Interviewer: The target is a translation initiation factor from Bacteroidota, possibly just one domain of it: MKKKKRITIYTDEPEYNQENEAQDLSPAEQNLFVCLDKKNRGGKVVTLVQRFVGSDEEIESLCKSLKQFCGVGGSVKDQEIIIQGDQRDKISTFLTKKKYPHKVR

The starting binder is a nanobody: EVQLVESGGGQVETGGSLRLSCQASGSIFSNLIFAWFRQRPGKEREFVATIDYSGGFTTYGSSVKGRFTISRDNAKSTVYLQMNSLKPEDTAVYYCYAQGLGLRSWGQGTQVTVSS

Predicted complex (target, then binder):
């Protein structure tokens, strides 16, 4: 599906003054990856949401929504969402409801 | 595993341009998203730019939007950061970063110094 707004149709080079095509990615344009991470956590696990492409505000907003839906703590670090515990099922349910394409491992 | 090696850093005057490269190893390049981060003197590491696995979508930090462009060449397993209209505030160590498939990896960093 082409979603390009033709906002710079006569310039051969945008000075990158488009705001990422004048809009953020819609959920449907993401391709997220949800998986467990147990490394270096003393036997505890977290659930990672990887491959998000968006502004700091957008990823923090998604993280906040996931924490609220799952009822647990979490944070954003290095463009990666980290949710405490194995929340893969709840995260997948939320992402499906909000129309984020994703894979779960 | 994926290993990342940055190059292209150096010293440039205000208003100048530099192009950073990040060479990635491993067969999973096209399954990963890539980002550039930077650490300015005395500051925490901060987000600069991200590009999705296809190269079709990019996002930029507000301080670099309109001046920096991230791109990728899957055939060469390389990610680029074109930096134009450089300012002294862009002086930093720039890090290439990759994530996906349960992995994350950082490059060792390349220094960019922008003089007045």
């Amino acid at each position: 599906m082409k979603k390009k707004k033709r906002i710079t149709i006569y310039t051969d080079e945008p000075e990158y003054n488009q705001e990422n095509e004048a809009q953020d990615l819609s959920p449907a344009e993401q391709n997220l990856f949800v998986c467990l991470d147990k490394k270096n956590r003393g036997g505890k696990v977290v659930t990672l949401v990887q491959r998000f492409v968006g502004s700091d505000e957008e990823i923090e907003s998604l993280c906040k929504s996931l924490k609220q839906f799952c009822g647990v703590g979490g944070s954003v670090k290095d463009q990666e969402i980290i949710i405490q515990g194995d929340q893969r099922d709840k995260i997948s349910t939320f992402l499906t409801k909000k129309k984020y394409p994703h894979k779960v491992r | 595993e994926v290993q990342l090696v940055e190059s292209g850093g150096g010293q440039v005057e205000t208003g100048g341009s530099l192009r950073l490269s990040c060479q990635a190893s491993g067969s999973i390049f096209s399954n990963l998203i890539f980002a550039w981060f930077r650490q300015r003197p005395g500051k925490e590491r901060e987000f600069v730019a991200t590009i999705d696995y296809s190269g079709g979508f990019t996002t930029y930090g507000s301080s670099v939007k309109g001046r920096f462009t991230i791109s990728r060449d899957n055939a060469k397993s390389t990610v680029y950061l074109q930096m134009n209209s450089l300012k002294p505030e862009d002086t930093a160590v720039y890090y290439c970063y990759a994530q996906g498939l349960g992995l994350r990896s950082w490059g060792q960093g390349t220094q960019v110094t922008v003089s007045s």

How does it sit?

Designer: Nothing here is measured; every structure and effect on binding is a model's prediction. Numbering is sequential along each chain, not by an antibody scheme.

In CDR3, binder Q99 hydrogen-bonds to the backbone of target R51, D78 and Q79, while the backbone of L101, G102 and L103 bonds to target Q50. Binder R104 forms salt bridges with target D37 and E80. CDR1 meets target R51 and V53, CDR2 reaches L25, E29, N31 and V53 to S55, and framework aromatics rest on D78 and Q79. Each mutant is compared with the parent, the best design so far.

Interviewer: Does N31S/Y53S raise, lower or preserve binding?

Designer: It lowers predicted binding sharply. In the parent, binder N31 bonds through its backbone to target R51, and binder Y53 lies against and hydrogen-bonds to the target's own N31. The mutant cannot be placed reliably. Serine keeps a hydroxyl but lacks tyrosine's reach, though either swap could be responsible.

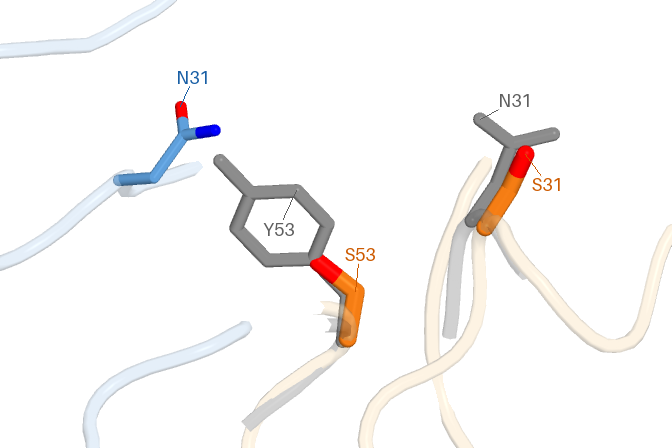
N31S/Y53S laid onto the parent's pose near target N31, with old side chains gray, new ones orange and target residues blue. These views use one predicted model apiece and draw its polar contacts as dashes; the discussion ignores those that don't recur across predictions.

Interviewer: Does T59Q/R104H make a better or a worse binder?

Designer: A much worse one, by prediction, with no dependable pose. Binder T59 normally touches target G54 and S55 and bonds to the G54 backbone. At 104, histidine is shorter than arginine and mostly neutral, so it probably cannot serve target D37 and E80. The two effects can't be separated.

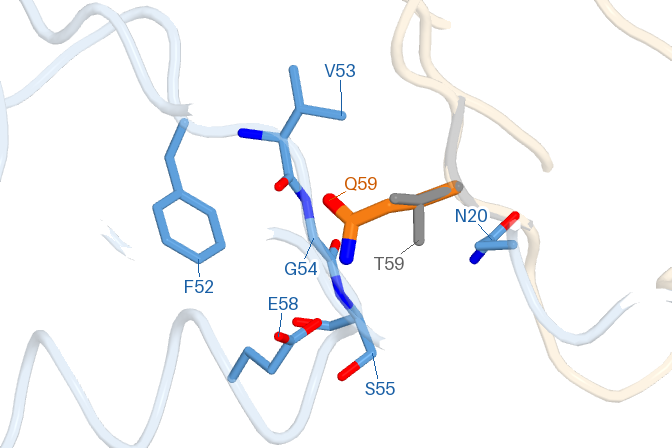
T59Q laid onto the parent's pose near target V53, G54 and S55.

Interviewer: After T59I/L101K, does the binder attach better?

Designer: No, it is expected to attach far less well, and its position becomes uncertain. Isoleucine removes the hydroxyl facing target G54, while lysine puts a charge where binder L101 lay against the ring of target F33. Either might hurt.

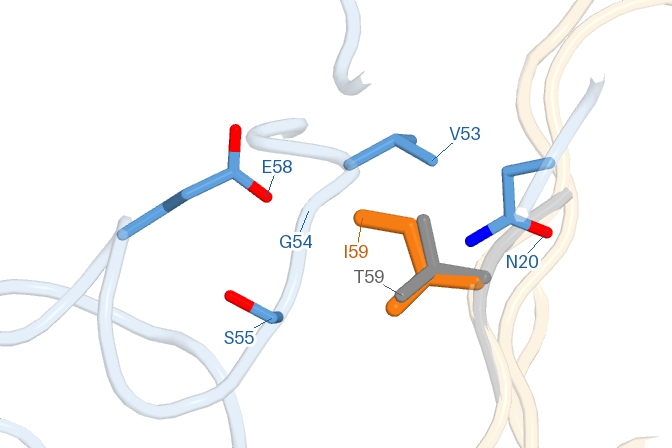
T59I superimposed on the parent's pose beside target G54 and S55.

Interviewer: What does L101Y/R104Y do to binding?

Designer: It lowers it greatly in the model, leaving no trustworthy arrangement. Tyrosine could in principle stack on target F33, but it is bulkier than leucine, and at 104 it cannot form salt bridges with target D37 and E80.

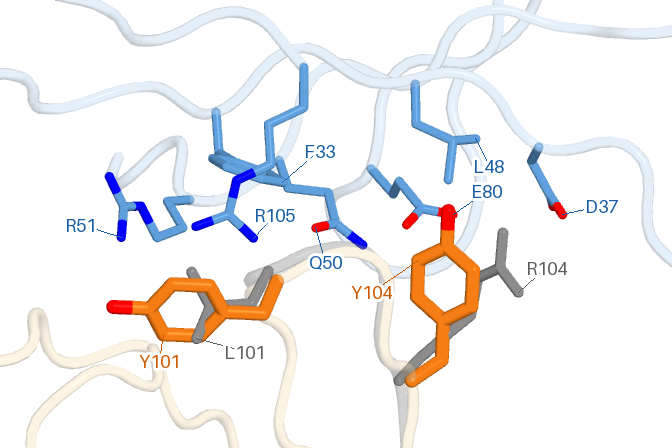
L101Y/R104Y laid onto the parent's pose near target F33, D37 and E80.

Interviewer: Is Y53S alone better or worse?

Designer: Far worse, the prediction says, again without a settled pose. This swap is enough by itself, which suggests that the tyrosine's contact with target N31 helps anchor CDR2.

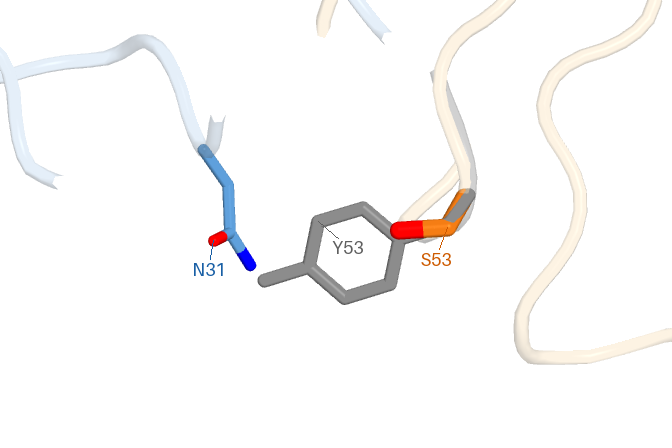
Y53S laid onto the parent's pose beside target N31.

Interviewer: Does Y53S/L101G attach better?

Designer: No, predicted attachment is much weaker and the placement unclear. Glycine removes the side chain covering target F33 and may loosen CDR3, but Y53S already does this much damage, so we learn little about 101.

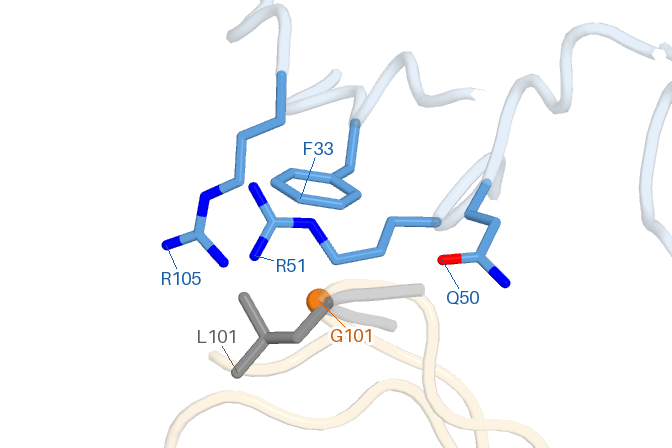
L101G overlaid on the parent's pose near target F33 and Q50.

Interviewer: Does T59I by itself raise, lower or preserve binding?

Designer: It lowers computed binding steeply, with no reliable docking. Isoleucine branches like threonine but cannot hydrogen-bond to the backbone of target G54. My inference is that it gives up that bond without reaching enough new surface to compensate.

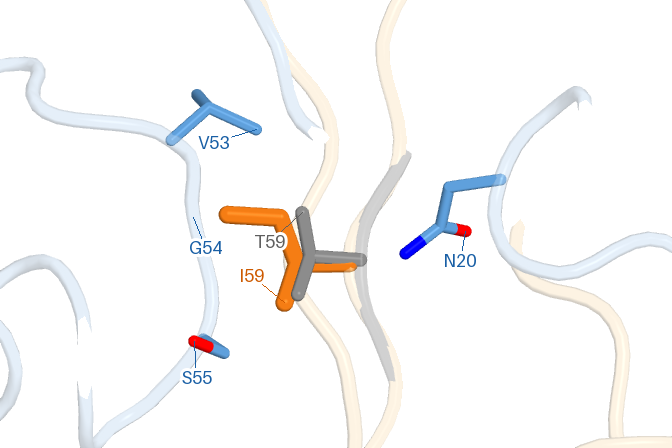
T59I laid onto the parent's pose near target V53, G54 and S55.

Interviewer: Is T50V/L101V a better or a worse binder?

Designer: Much worse in the model, which cannot place it firmly. Binder T50 rests on target V53, and valine keeps its shape while losing its hydroxyl. At 101, valine may fall short of target F33. Neither swap is isolated.

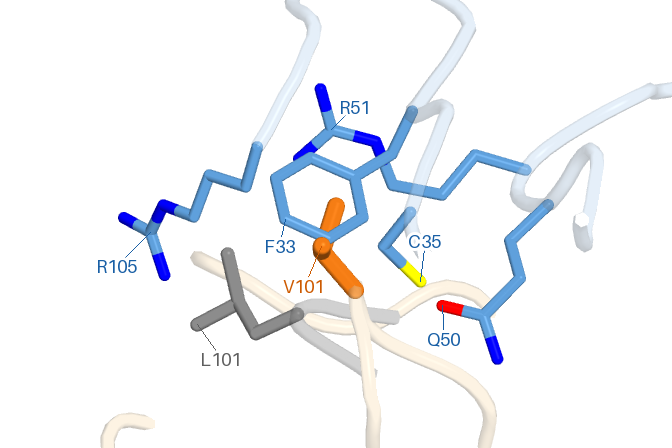
L101V superimposed on the parent's pose near target F33 and Q50.

Interviewer: Does D52S attach better?

Designer: No, it is predicted to attach far less well, with no clear pose. Binder D52 only grazes target V53, so the contacts don't explain this. Perhaps the aspartate supports the shape of CDR2.

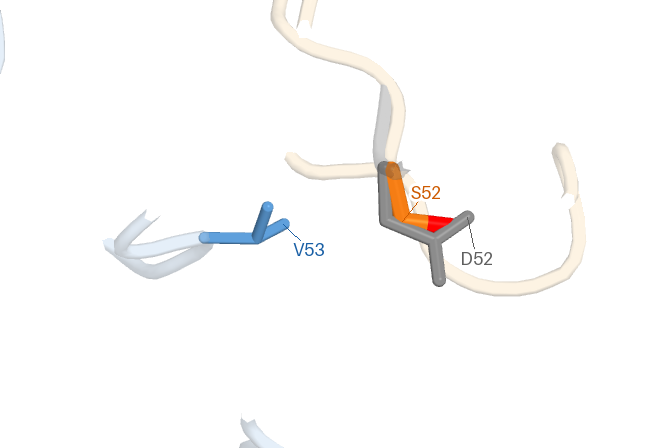
D52S laid onto the parent's pose beside target V53.

Interviewer: How does N31Y/T59Q affect binding?

Designer: Predicted binding falls a long way, and the pose is unresolved. Binder N31 meets target R51 through its backbone, which tyrosine could also do. Glutamine at 59 may be too long to reproduce threonine's bond to target G54, but it never appears alone.

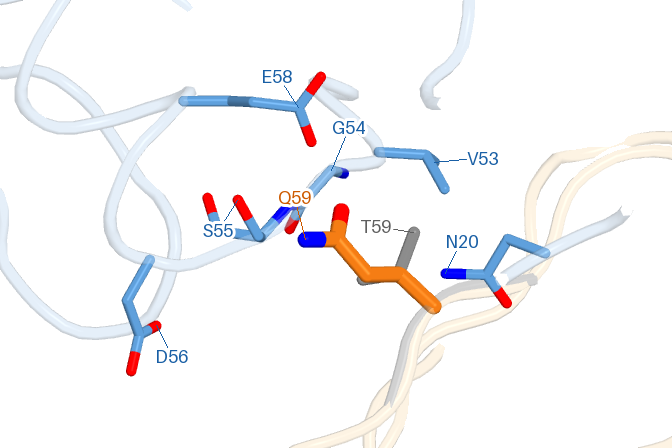
T59Q overlaid on the parent's pose near target G54, S55 and D56.

Interviewer: Better or worse with Y97F/G100S?

Designer: Far worse, as computed, with no convincing placement. Phenylalanine lacks the hydroxyl that binder Y97 offers the backbone of target D78. Binder G100 only brushes target Q50 and R51, though serine might strain the loop there. Either could matter.

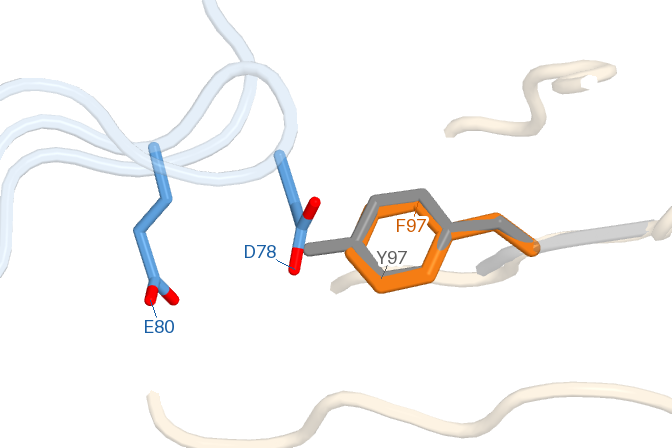
Y97F laid onto the parent's pose near target D78 and E80.

Interviewer: After N31E/F57K, does it attach better?

Designer: Yes, it is predicted to attach better, and this becomes the parent. Binder E31 keeps the backbone bond to target R51, and K57 lies on target L25 and E29 as phenylalanine did. Binder G100 gains a backbone bond to target Q50. Each swap puts a charge near an opposite one, glutamate by R51 and lysine by E29, which plausibly helps, although neither can take sole credit.

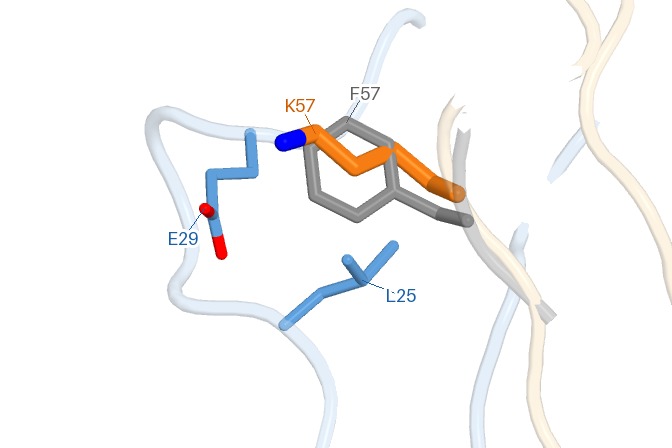
F57K beside target L25 and E29.

Interviewer: On this parent, does E31L/Y53S raise, lower or preserve binding?

Designer: It lowers predicted binding heavily, and the pose becomes doubtful. Leucine removes the negative charge near target R51, and serine gives up the ring against target N31. Given its earlier effect, Y53S may account for it all.

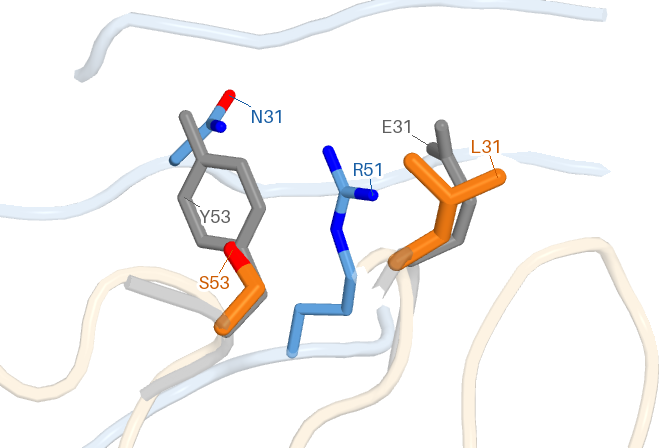
E31L/Y53S laid onto the parent's pose near target N31 and R51.

Interviewer: Does Q99K/L103Y make a better or a worse binder?

Designer: A much worse one is expected, with no secure pose. The amide of binder Q99 can both donate and accept hydrogen bonds, suiting the backbone of target R51, D78 and Q79, whereas lysine only donates. Binder L103 bonds to target Q50 through its backbone. I suspect Q99K, but tyrosine's bulk could contribute.

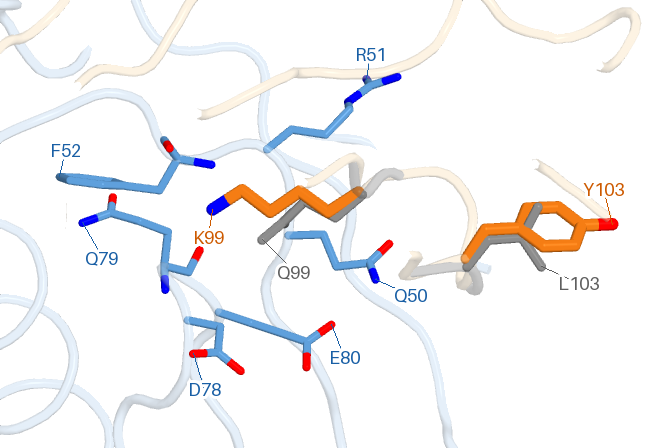
Q99K/L103Y overlaid on the parent's pose near target Q50, R51, D78 and Q79.

Interviewer: Does I33V/L103V attach better?

Designer: No, about as before in the prediction, so the parent stays. Binder V33 still rests on target R51 and V53, and V103 retains the backbone bond to target Q50. Slightly smaller hydrophobic side chains seem adequate at both positions.

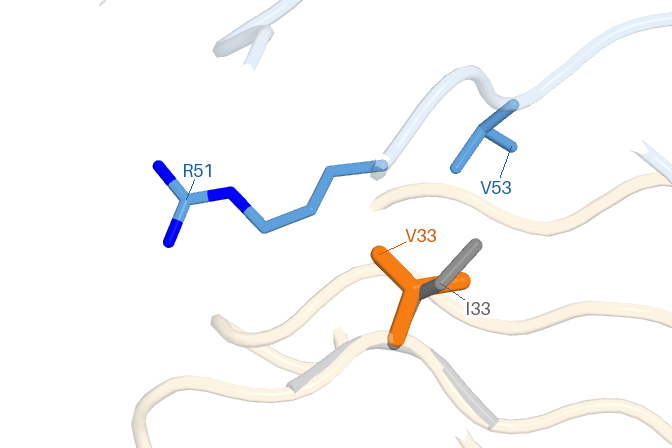
I33V near target R51 and V53, with the parent laid onto the mutant's pose.

Interviewer: What does T59F do to binding?

Designer: It raises predicted binding and is carried forward. In this parent, binder T59 merely touches target G54, without its earlier hydrogen bond. Phenylalanine spreads across target Q23, G54 and S55. Binder Y60 gains a backbone bond to target Q23, binder K65 settles against that same residue, and binder T50 bonds to target Q79. A broad ring apparently reaches surface that isoleucine could not, though that swap had a different parent.

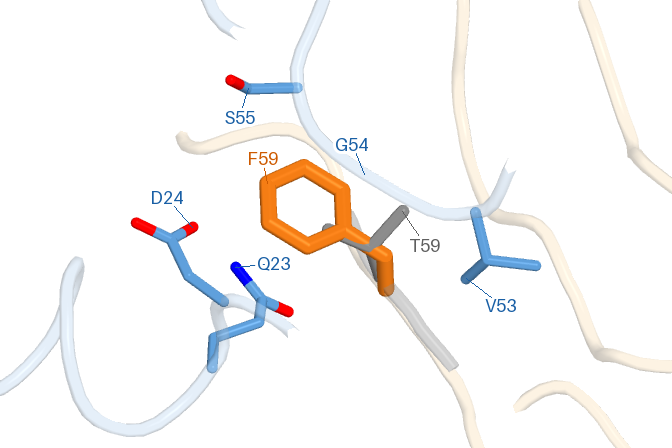
T59F near target Q23, G54 and S55.

Interviewer: Is G102R better or worse?

Designer: Far worse, according to the model. Binder R102 keeps glycine's backbone bond to target Q50, and adds contact with target C35 and a bond to the L36 backbone. Yet binder T50 loses its bond to target Q79. The bulky arginine may shift the binder, but the contacts don't fully explain so large a drop.

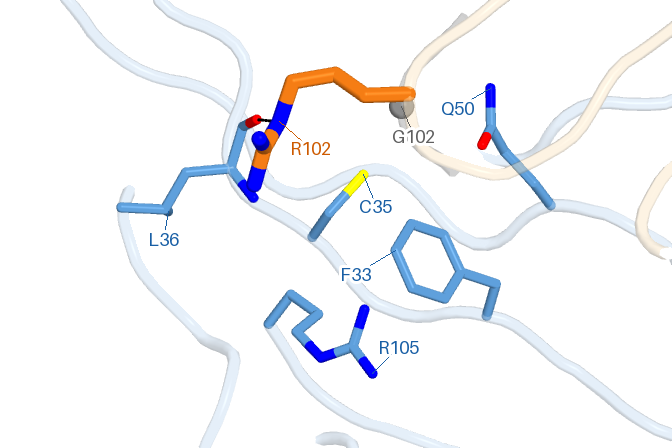
G102R near target C35, L36 and Q50.

Interviewer: After F59L/G100A, does it attach better?

Designer: No, its computed attachment is much weaker. Binder L59 touches only target G54, giving up Q23 and S55, and binder Y60 loses its bond to target Q23. Binder A100, like glycine, hardly meets target Q50 and R51. That fits a benefit from the ring at 59, though alanine could also disturb CDR3.

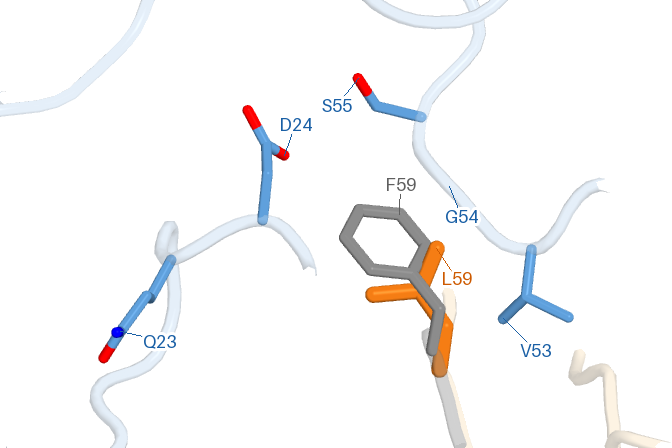
F59L near target Q23, G54 and S55.

Interviewer: Which design comes out best overall?

Designer: N31E/F57K/T59F, predicted to bind far better than the start: EVQLVESGGGQVETGGSLRLSCQASGSIFSELIFAWFRQRPGKEREFVATIDYSGGKTFYGSSVKGRFTISRDNAKSTVYLQMNSLKPEDTAVYYCYAQGLGLRSWGQGTQVTVSS

Its interface is modelled with confidence, and this final structure shows salt bridges from binder E31 to target R51 and from binder K57 to target E29.

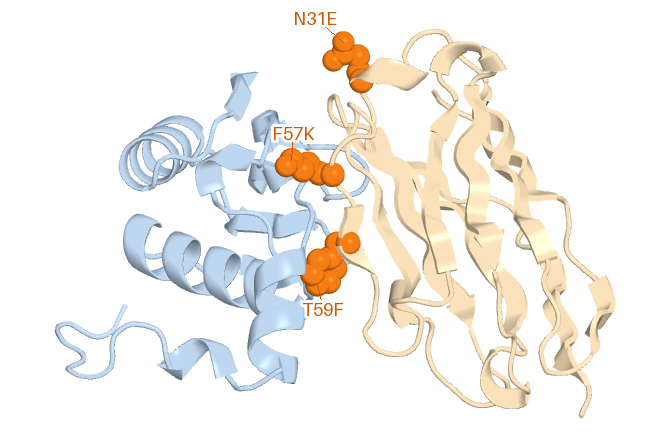
The whole final complex, with the target pale blue, the binder pale orange and side chains that differ from the start as orange spheres.

Interviewer: So what does this target want from a binder?

Designer: The predictions favor a CDR3 whose backbone runs along target Q50, with glycine at 102. They keep binder Y97 and Q99 for bonding to the target's backbone, L101 against target F33, and R104 between target D37 and E80, though those positions change only in paired swaps.

In CDR2 they favor D52, tyrosine at 53 against target N31, and an aromatic ring at 59 spanning target Q23, G54 and S55. Glutamate at 31 and lysine at 57, taken together, complement target R51 and E29, while 33 and 103 tolerate valine. They argue against serine at 52 or 53, arginine at 102, and aliphatic side chains at 59.